# Minibinder mutations against a MaoC-like domain

A tryptophan lies near the end of a helical stretch in the target, a MaoC-like domain-containing protein from Chloroflexota. It marks the site, between a largely nonpolar helix face and the edge of a strand. The structures and binding changes described here were predicted by computation, and none was observed experimentally.

Target sequence: MQKTIGEIYTSNSIIIEQTQINKYAEASGDDNPIHLDQDFAQKSNFGGIVAHGMLVLAQISELLTSIFGINWINNGYLDVRFRRPVFVKDSIQSIIEITSIESINDKNEINCKVSCVKNNDESVIVGTAKIYMIYKESKDD

Starting 66-residue binder: MTKKEKLYKGFYRMIQKDYVLYYRKKYGDKKSDEEIKQMALDEMKEDYGDDWPEKFKEKFKDNFDI

This is the structural model for those sequences.
Amino acid sequence: MQKTIGEIYTSNSIIIEQTQINKYAEASGDDNPIHLDQDFAQKSNFGGIVAHGMLVLAQISELLTSIFGINWINNGYLDVRFRRPVFVKDSIQSIIEITSIESINDKNEINCKVSCVKNNDESVIVGTAKIYMIYKESKDD
Amino acid sequence: MTKKEKLYKGFYRMIQKDYVLYYRKKYGDKKSDEEIKQMALDEMKEDYGDDWPEKFKEKFKDNFDI
Repeated sequence: MQKTIGEIYTSNSIIIEQTQINKYAEASGDDNPIHLDQDFAQKSNFGGIVAHGMLVLAQISELLTSIFGINWINNGYLDVRFRRPVFVKDSIQSIIEITSIESINDKNEINCKVSCVKNNDESVIVGTAKIYMIYKESKDD
Repeated sequence: MTKKEKLYKGFYRMIQKDYVLYYRKKYGDKKSDEEIKQMALDEMKEDYGDDWPEKFKEKFKDNFDI
């Protein structure tokens, strides 16, 4: 797929529901009560149940997969920071912008700015991704 | 589980879902969901093998303070 510098990709917005959090907790084994127990979470400094950071990061990873396919999965790298918690009923949307494309040997190195925002405004994840795209020289072989 | 083990299990699961997403888009009209999930598992095992923790360390840069 041909990519150009300045292209911006966005995911659909999704609403974080307790059911998604419960499923992630079961699958991952991360059953911290801040994610699962309403009374515990309400009394915490957060004031409510928060989604696992990895559950939120998965939206960026899915968007990268949709753009770069197997090359993101096998040849992609993330350098991100979590900025804010995501609460039950927050909406999240991921945004990816291509910032550079360099030809290195027989690969393209693609750098992206990546972010996840909640409720159409606040950043919850910010950072960069780097993807090495395998460069095919010919289709006739 | 330690915090690091939980983090790496989380990475593994996230990438596993990405393989499923990729193959579902590619073959969803030709293969059953069970076949697609098995393809994803096989491909992940081929690509990451037994050294997946070291590969994830590089991929995700230890940015999660564990």

The binder's first helix lay across the site, with M14 against target M54, L57, A58 and S61, and D18 hydrogen-bonded to target S61 and W72. Binder K59 reached the backbone around W72, and F60 rested on target L78. Each step was compared with the working design, the best one up to that point.

## Step 1: K9R/Y48F

K9R/Y48F was computed to be strongly unfavorable, and the binder could not be placed reliably. Binder K9 had rested on target S28, while Y48 had hydrogen-bonded to the backbone of target I73. Phenylalanine lacks the hydroxyl for that bond, although the bulkier arginine may also have contributed.

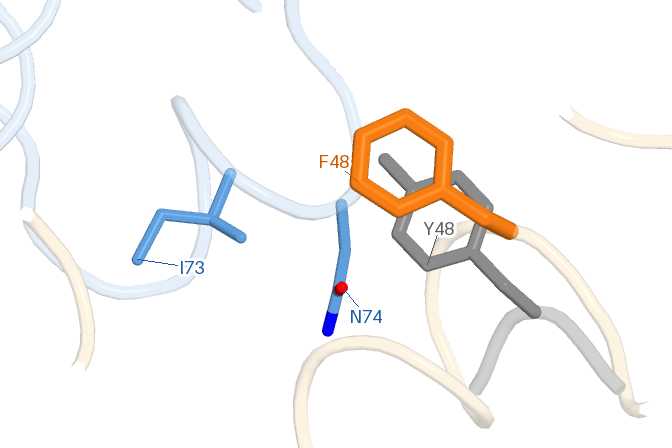
Y48F, overlaid on the earlier pose near target I73 and N74, with the old side chain gray, the new one orange and target residues blue. These views use one predicted model apiece and draw its polar contacts as dashes; the discussion ignores those that don't recur across predictions.

## Step 2: D18A/K59R

The prediction for D18A/K59R was also strongly unfavorable. Alanine still touched target T65 and I73 but gave up the aspartate's hydrogen bonds to S61 and W72. Binder R59 kept the lysine's bonds to the target backbone, so the missing carboxylate was the likelier cause.

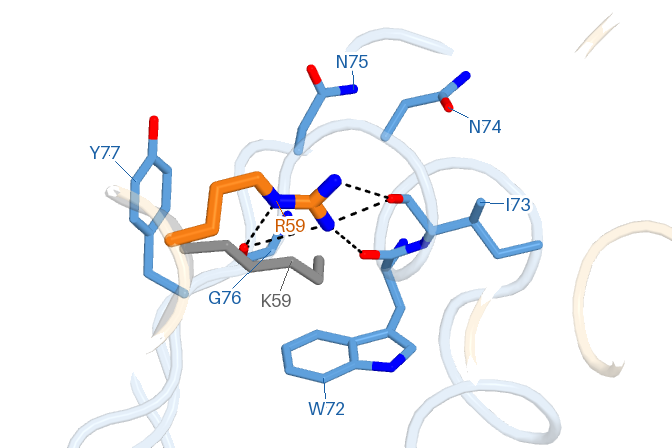
K59R beside target W72 through Y77.

## Step 3: Y48Q/F64M

Y48Q/F64M was computed to be about neutral, and the working design stayed. Glutamine exchanged the tyrosine's bond to the target I73 backbone for one to N74. Methionine made no lasting contact where F64 had packed against target L57, V80 and F82. New contacts, including binder F11 with target L57, may have offset that loss.

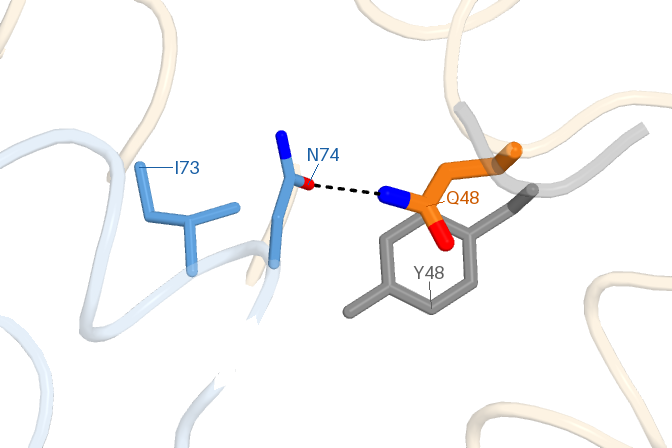
Y48Q near target I73 and N74.

## Step 4: R13Q/D18N

R13Q/D18N came out as highly unfavorable, with no dependable model of the complex. Binder R13 had only leaned on target A27, whereas D18 had bonded to S61 and W72. Asparagine is similar in size to aspartate but replaces an accepting oxygen with a donor group and drops the charge, which may suit those partners poorly.

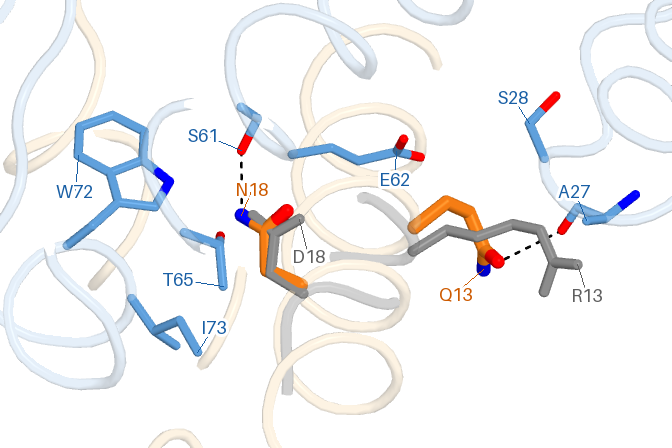
D18N and R13Q among target A27, S28, S61, T65 and W72.

## Step 5: R13L/K59R

R13L/K59R was computed to be favorable and became the working design. Leucine packed against target S28 as well as A27, plausibly a better match for these small residues than a long charged chain. Arginine preserved the bonds to the backbone of target W72, I73 and G76, and binder K6 gained a salt bridge to target D30.

Neither mutation was tested alone. Still, K59R had also been present in step 2, which strengthened the suspicion that D18A caused that loss.

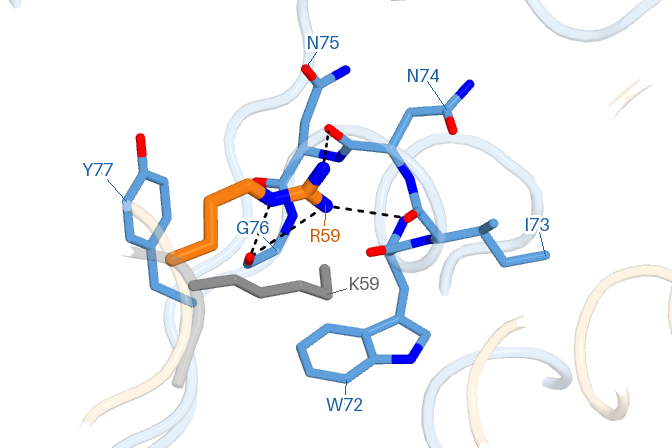
K59R alongside target W72, I73, G76 and Y77.

## Step 6: F11L/R59M

A strongly unfavorable change was computed for F11L/R59M. Leucine maintained the phenylalanine's contact with target M54, but methionine only grazed the segment that R59 had hydrogen-bonded. Exposed backbone carbonyls pair well with donors, and a methionine side chain has none.

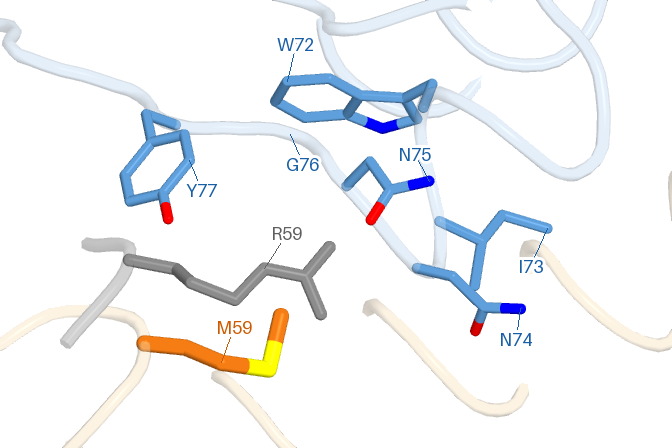
R59M next to target W72 through Y77.

## Step 7: Y23W/F60H

Y23W/F60H was predicted to be very unfavorable. Binder position 23 made no persistent target contact with either ring, and H60 still sat on target L78. The smaller, more polar histidine may have suited that leucine less well, and binder D18 lost its bond to target W72. These changes only partly explained so large a drop.

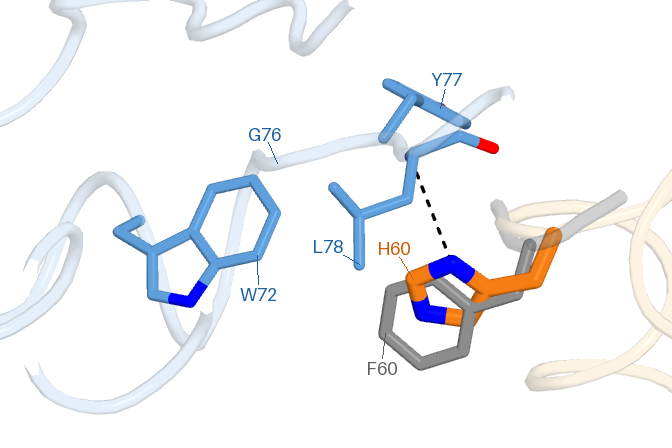
F60H with target W72, G76, Y77 and L78.

## Step 8: Y22Q/F64E

For Y22Q/F64E, the computed effect was heavily unfavorable, and the binding arrangement became uncertain. Binder Y22 had covered target G69, I70 and I73, and F64 had met V80 and F82. Both mutations replaced rings on nonpolar surfaces with polar side chains. Since methionine at 64 had been tolerated in step 3, the new charge or the loss of Y22 seemed more likely to matter than the F64 ring itself.

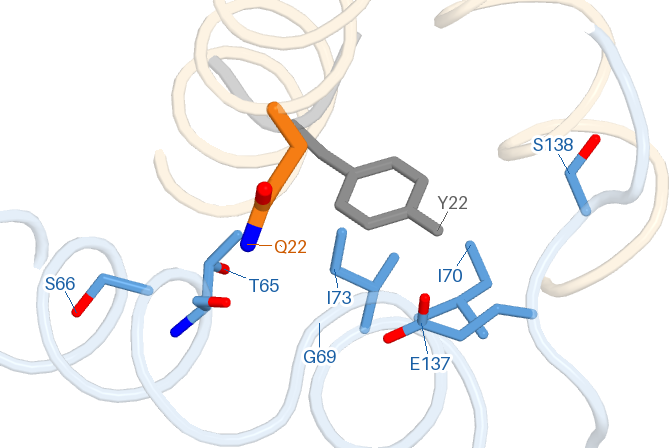
Y22Q, overlaid on the earlier pose near target G69, I70 and I73.

## Step 9: Y19R/R59Q

Y19R/R59Q was computed to be sharply unfavorable, leaving no trustworthy pose. Binder Y19 had both packed on target I73 and hydrogen-bonded to N74, a combination well suited to tyrosine. Glutamine at 59 can donate hydrogen bonds, but it is shorter than arginine and uncharged. Either mutation could have disrupted this part of the interface.

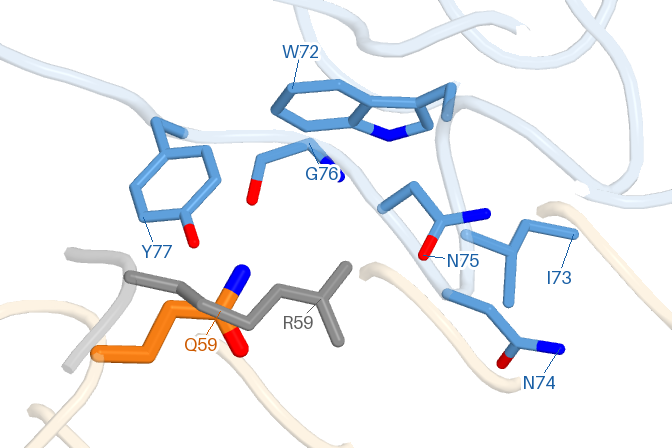
R59Q, overlaid on the earlier pose beside target W72 through Y77.

## Step 10: F11I/E58Q

The calculation found F11I/E58Q unfavorable. Isoleucine still met target M54, and binder position 58 only brushed target Y77 before and after. Contacts were even gained elsewhere, so they did not explain the result. A flat ring may fit against M54 better than a branched chain.

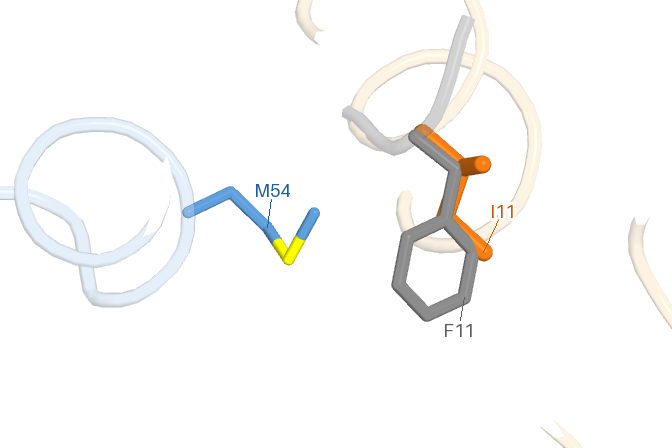
F11I against target M54.

## Step 11: M1Y/Y23H

M1Y/Y23H was likewise computed to be unfavorable. Tyrosine touched target G29 as methionine had, and binder position 23 again had no stable target partner. The contacts offered no clear cause. Y23 had now been replaced in two poorer variants and might support the binder's own fold.

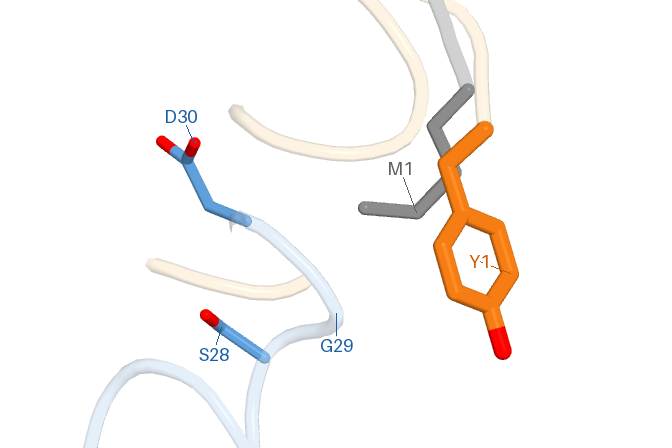
M1Y near target S28, G29 and D30.

## Step 12: I15T/D62T

I15T/D62T gave a favorable computed change and was carried forward as the working design. Binder position 15 touched the target only lightly with either side chain. T62 packed on target V80, where aspartate had made no steady contact, and binder K61 gained a backbone hydrogen bond to V80. Threonine favors strand conformations and offers a methyl group, so it may have improved pairing with the target's strand, though its effect was not separated from that of I15T.

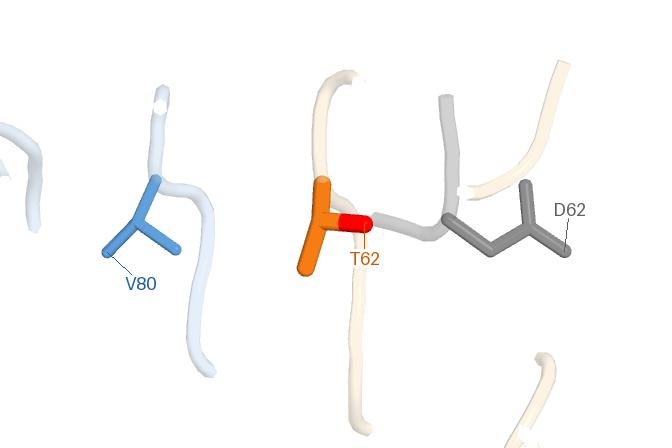
D62T beside target V80, with the earlier binder overlaid on the variant's pose.

## Step 13: F11G/R59N

F11G/R59N was computed to be severely unfavorable, and no convincing complex emerged. Glycine removed the side chain that had covered target M54 and may have loosened the binder's helix. Asparagine was probably too short to reproduce the arginine's bonds to the target backbone.

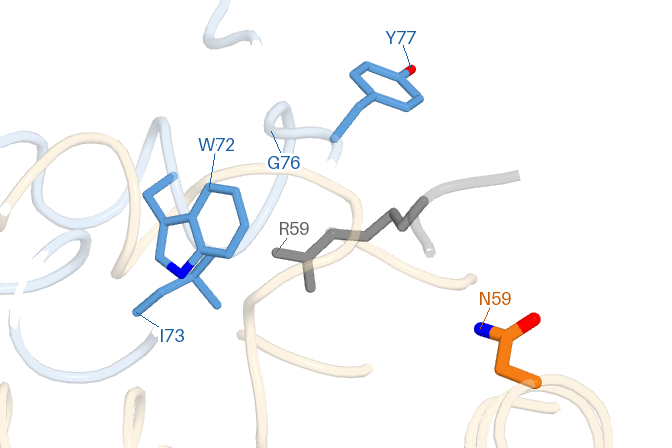
R59N, overlaid on the earlier pose near target W72, I73, G76 and Y77.

## Step 14: L7N/Y19S

With L7N/Y19S the prediction was again strongly unfavorable, and the binder's position was unresolved. L7 had packed on target M54, while Y19 had spanned target I70, I73 and N74. Small polar replacements probably left both hydrophobic patches poorly covered, and serine's hydroxyl lacks the reach of tyrosine's.

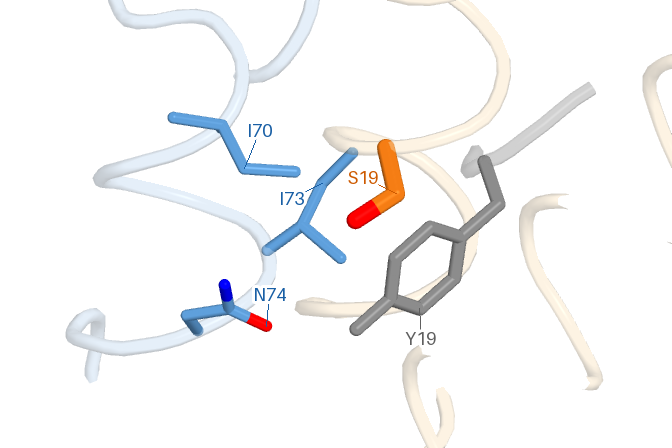
Y19S, overlaid on the earlier pose near target I70, I73 and N74.

## Step 15: R59F/N63F

The pair R59F/N63F was computed to be highly unfavorable. Binder F59 lay against target G76 and Y77 but formed none of the arginine's hydrogen bonds. F63 kept the backbone link to target V80 while losing the asparagine's contacts with R81 and F82, including a bond to the F82 backbone. Added hydrophobic bulk apparently could not replace these polar interactions.

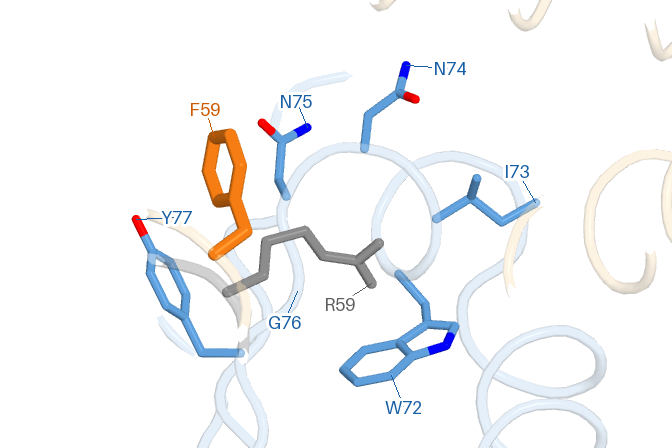
R59F beside target W72 through Y77.

## Step 16: D47Y/R59Y

D47Y/R59Y produced a large unfavorable shift in the prediction. Binder Y47 still engaged target N74, now through packing and a bond to its backbone, but Y59 had no sustained target contact. Binder D18 and Y48 also lost their bonds to target W72 and I73, respectively, suggesting that the disturbance spread beyond position 59.

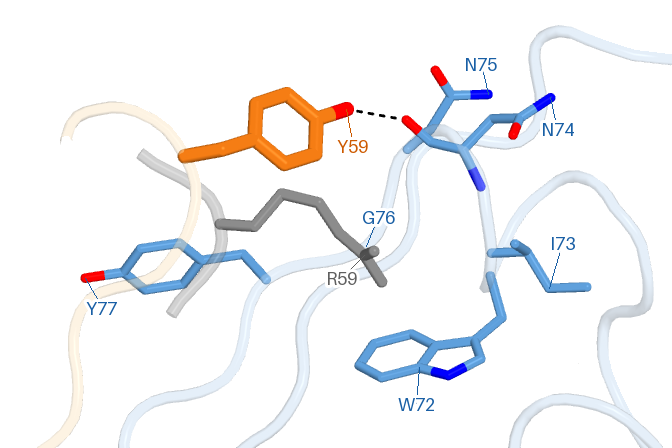
R59Y near target W72 through Y77.

## The resulting design

The best design was the one from step 12, carrying R13L/I15T/K59R/D62T. It was computed to be much more favorable than the start, with a confidently modelled interface.

Final sequence: MTKKEKLYKGFYLMTQKDYVLYYRKKYGDKKSDEEIKQMALDEMKEDYGDDWPEKFKERFKTNFDI

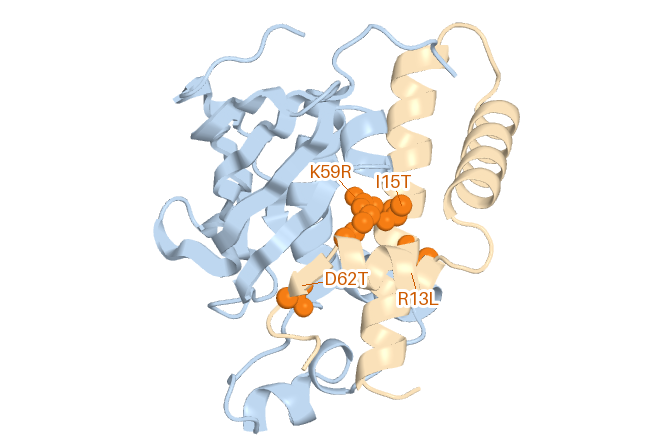
The final complex, with the target pale blue, the binder pale orange and side chains that differ from the start shown as orange spheres.

## What this target wants from a binder

Because mutations came in pairs, these preferences are inferences. The predictions favor a long, positively charged donor at binder position 59, lysine or arginine, facing the backbone of target W72, I73 and G76. Every variant with an uncharged residue there did much worse. They also favor aspartate at binder position 18, accepting hydrogen bonds from target S61 and W72, over alanine or asparagine.

Along the binder's first helix, the predictions favor nonpolar coverage: L7, F11 and M14 around target M54, L13 on target A27 and S28, and tyrosines at 19 and 22 over target I70 and I73. Binder positions 60 to 63 pair with the target strand from L78 to F82, where the best design had F60, T62 and N63. Binder position 48 accepted tyrosine or glutamine, both able to hydrogen-bond, and position 64 accepted phenylalanine or methionine.

The models argue against putting polar or very small residues on the hydrophobic patches, and against trading hydrogen bonds to the target backbone for aromatic bulk.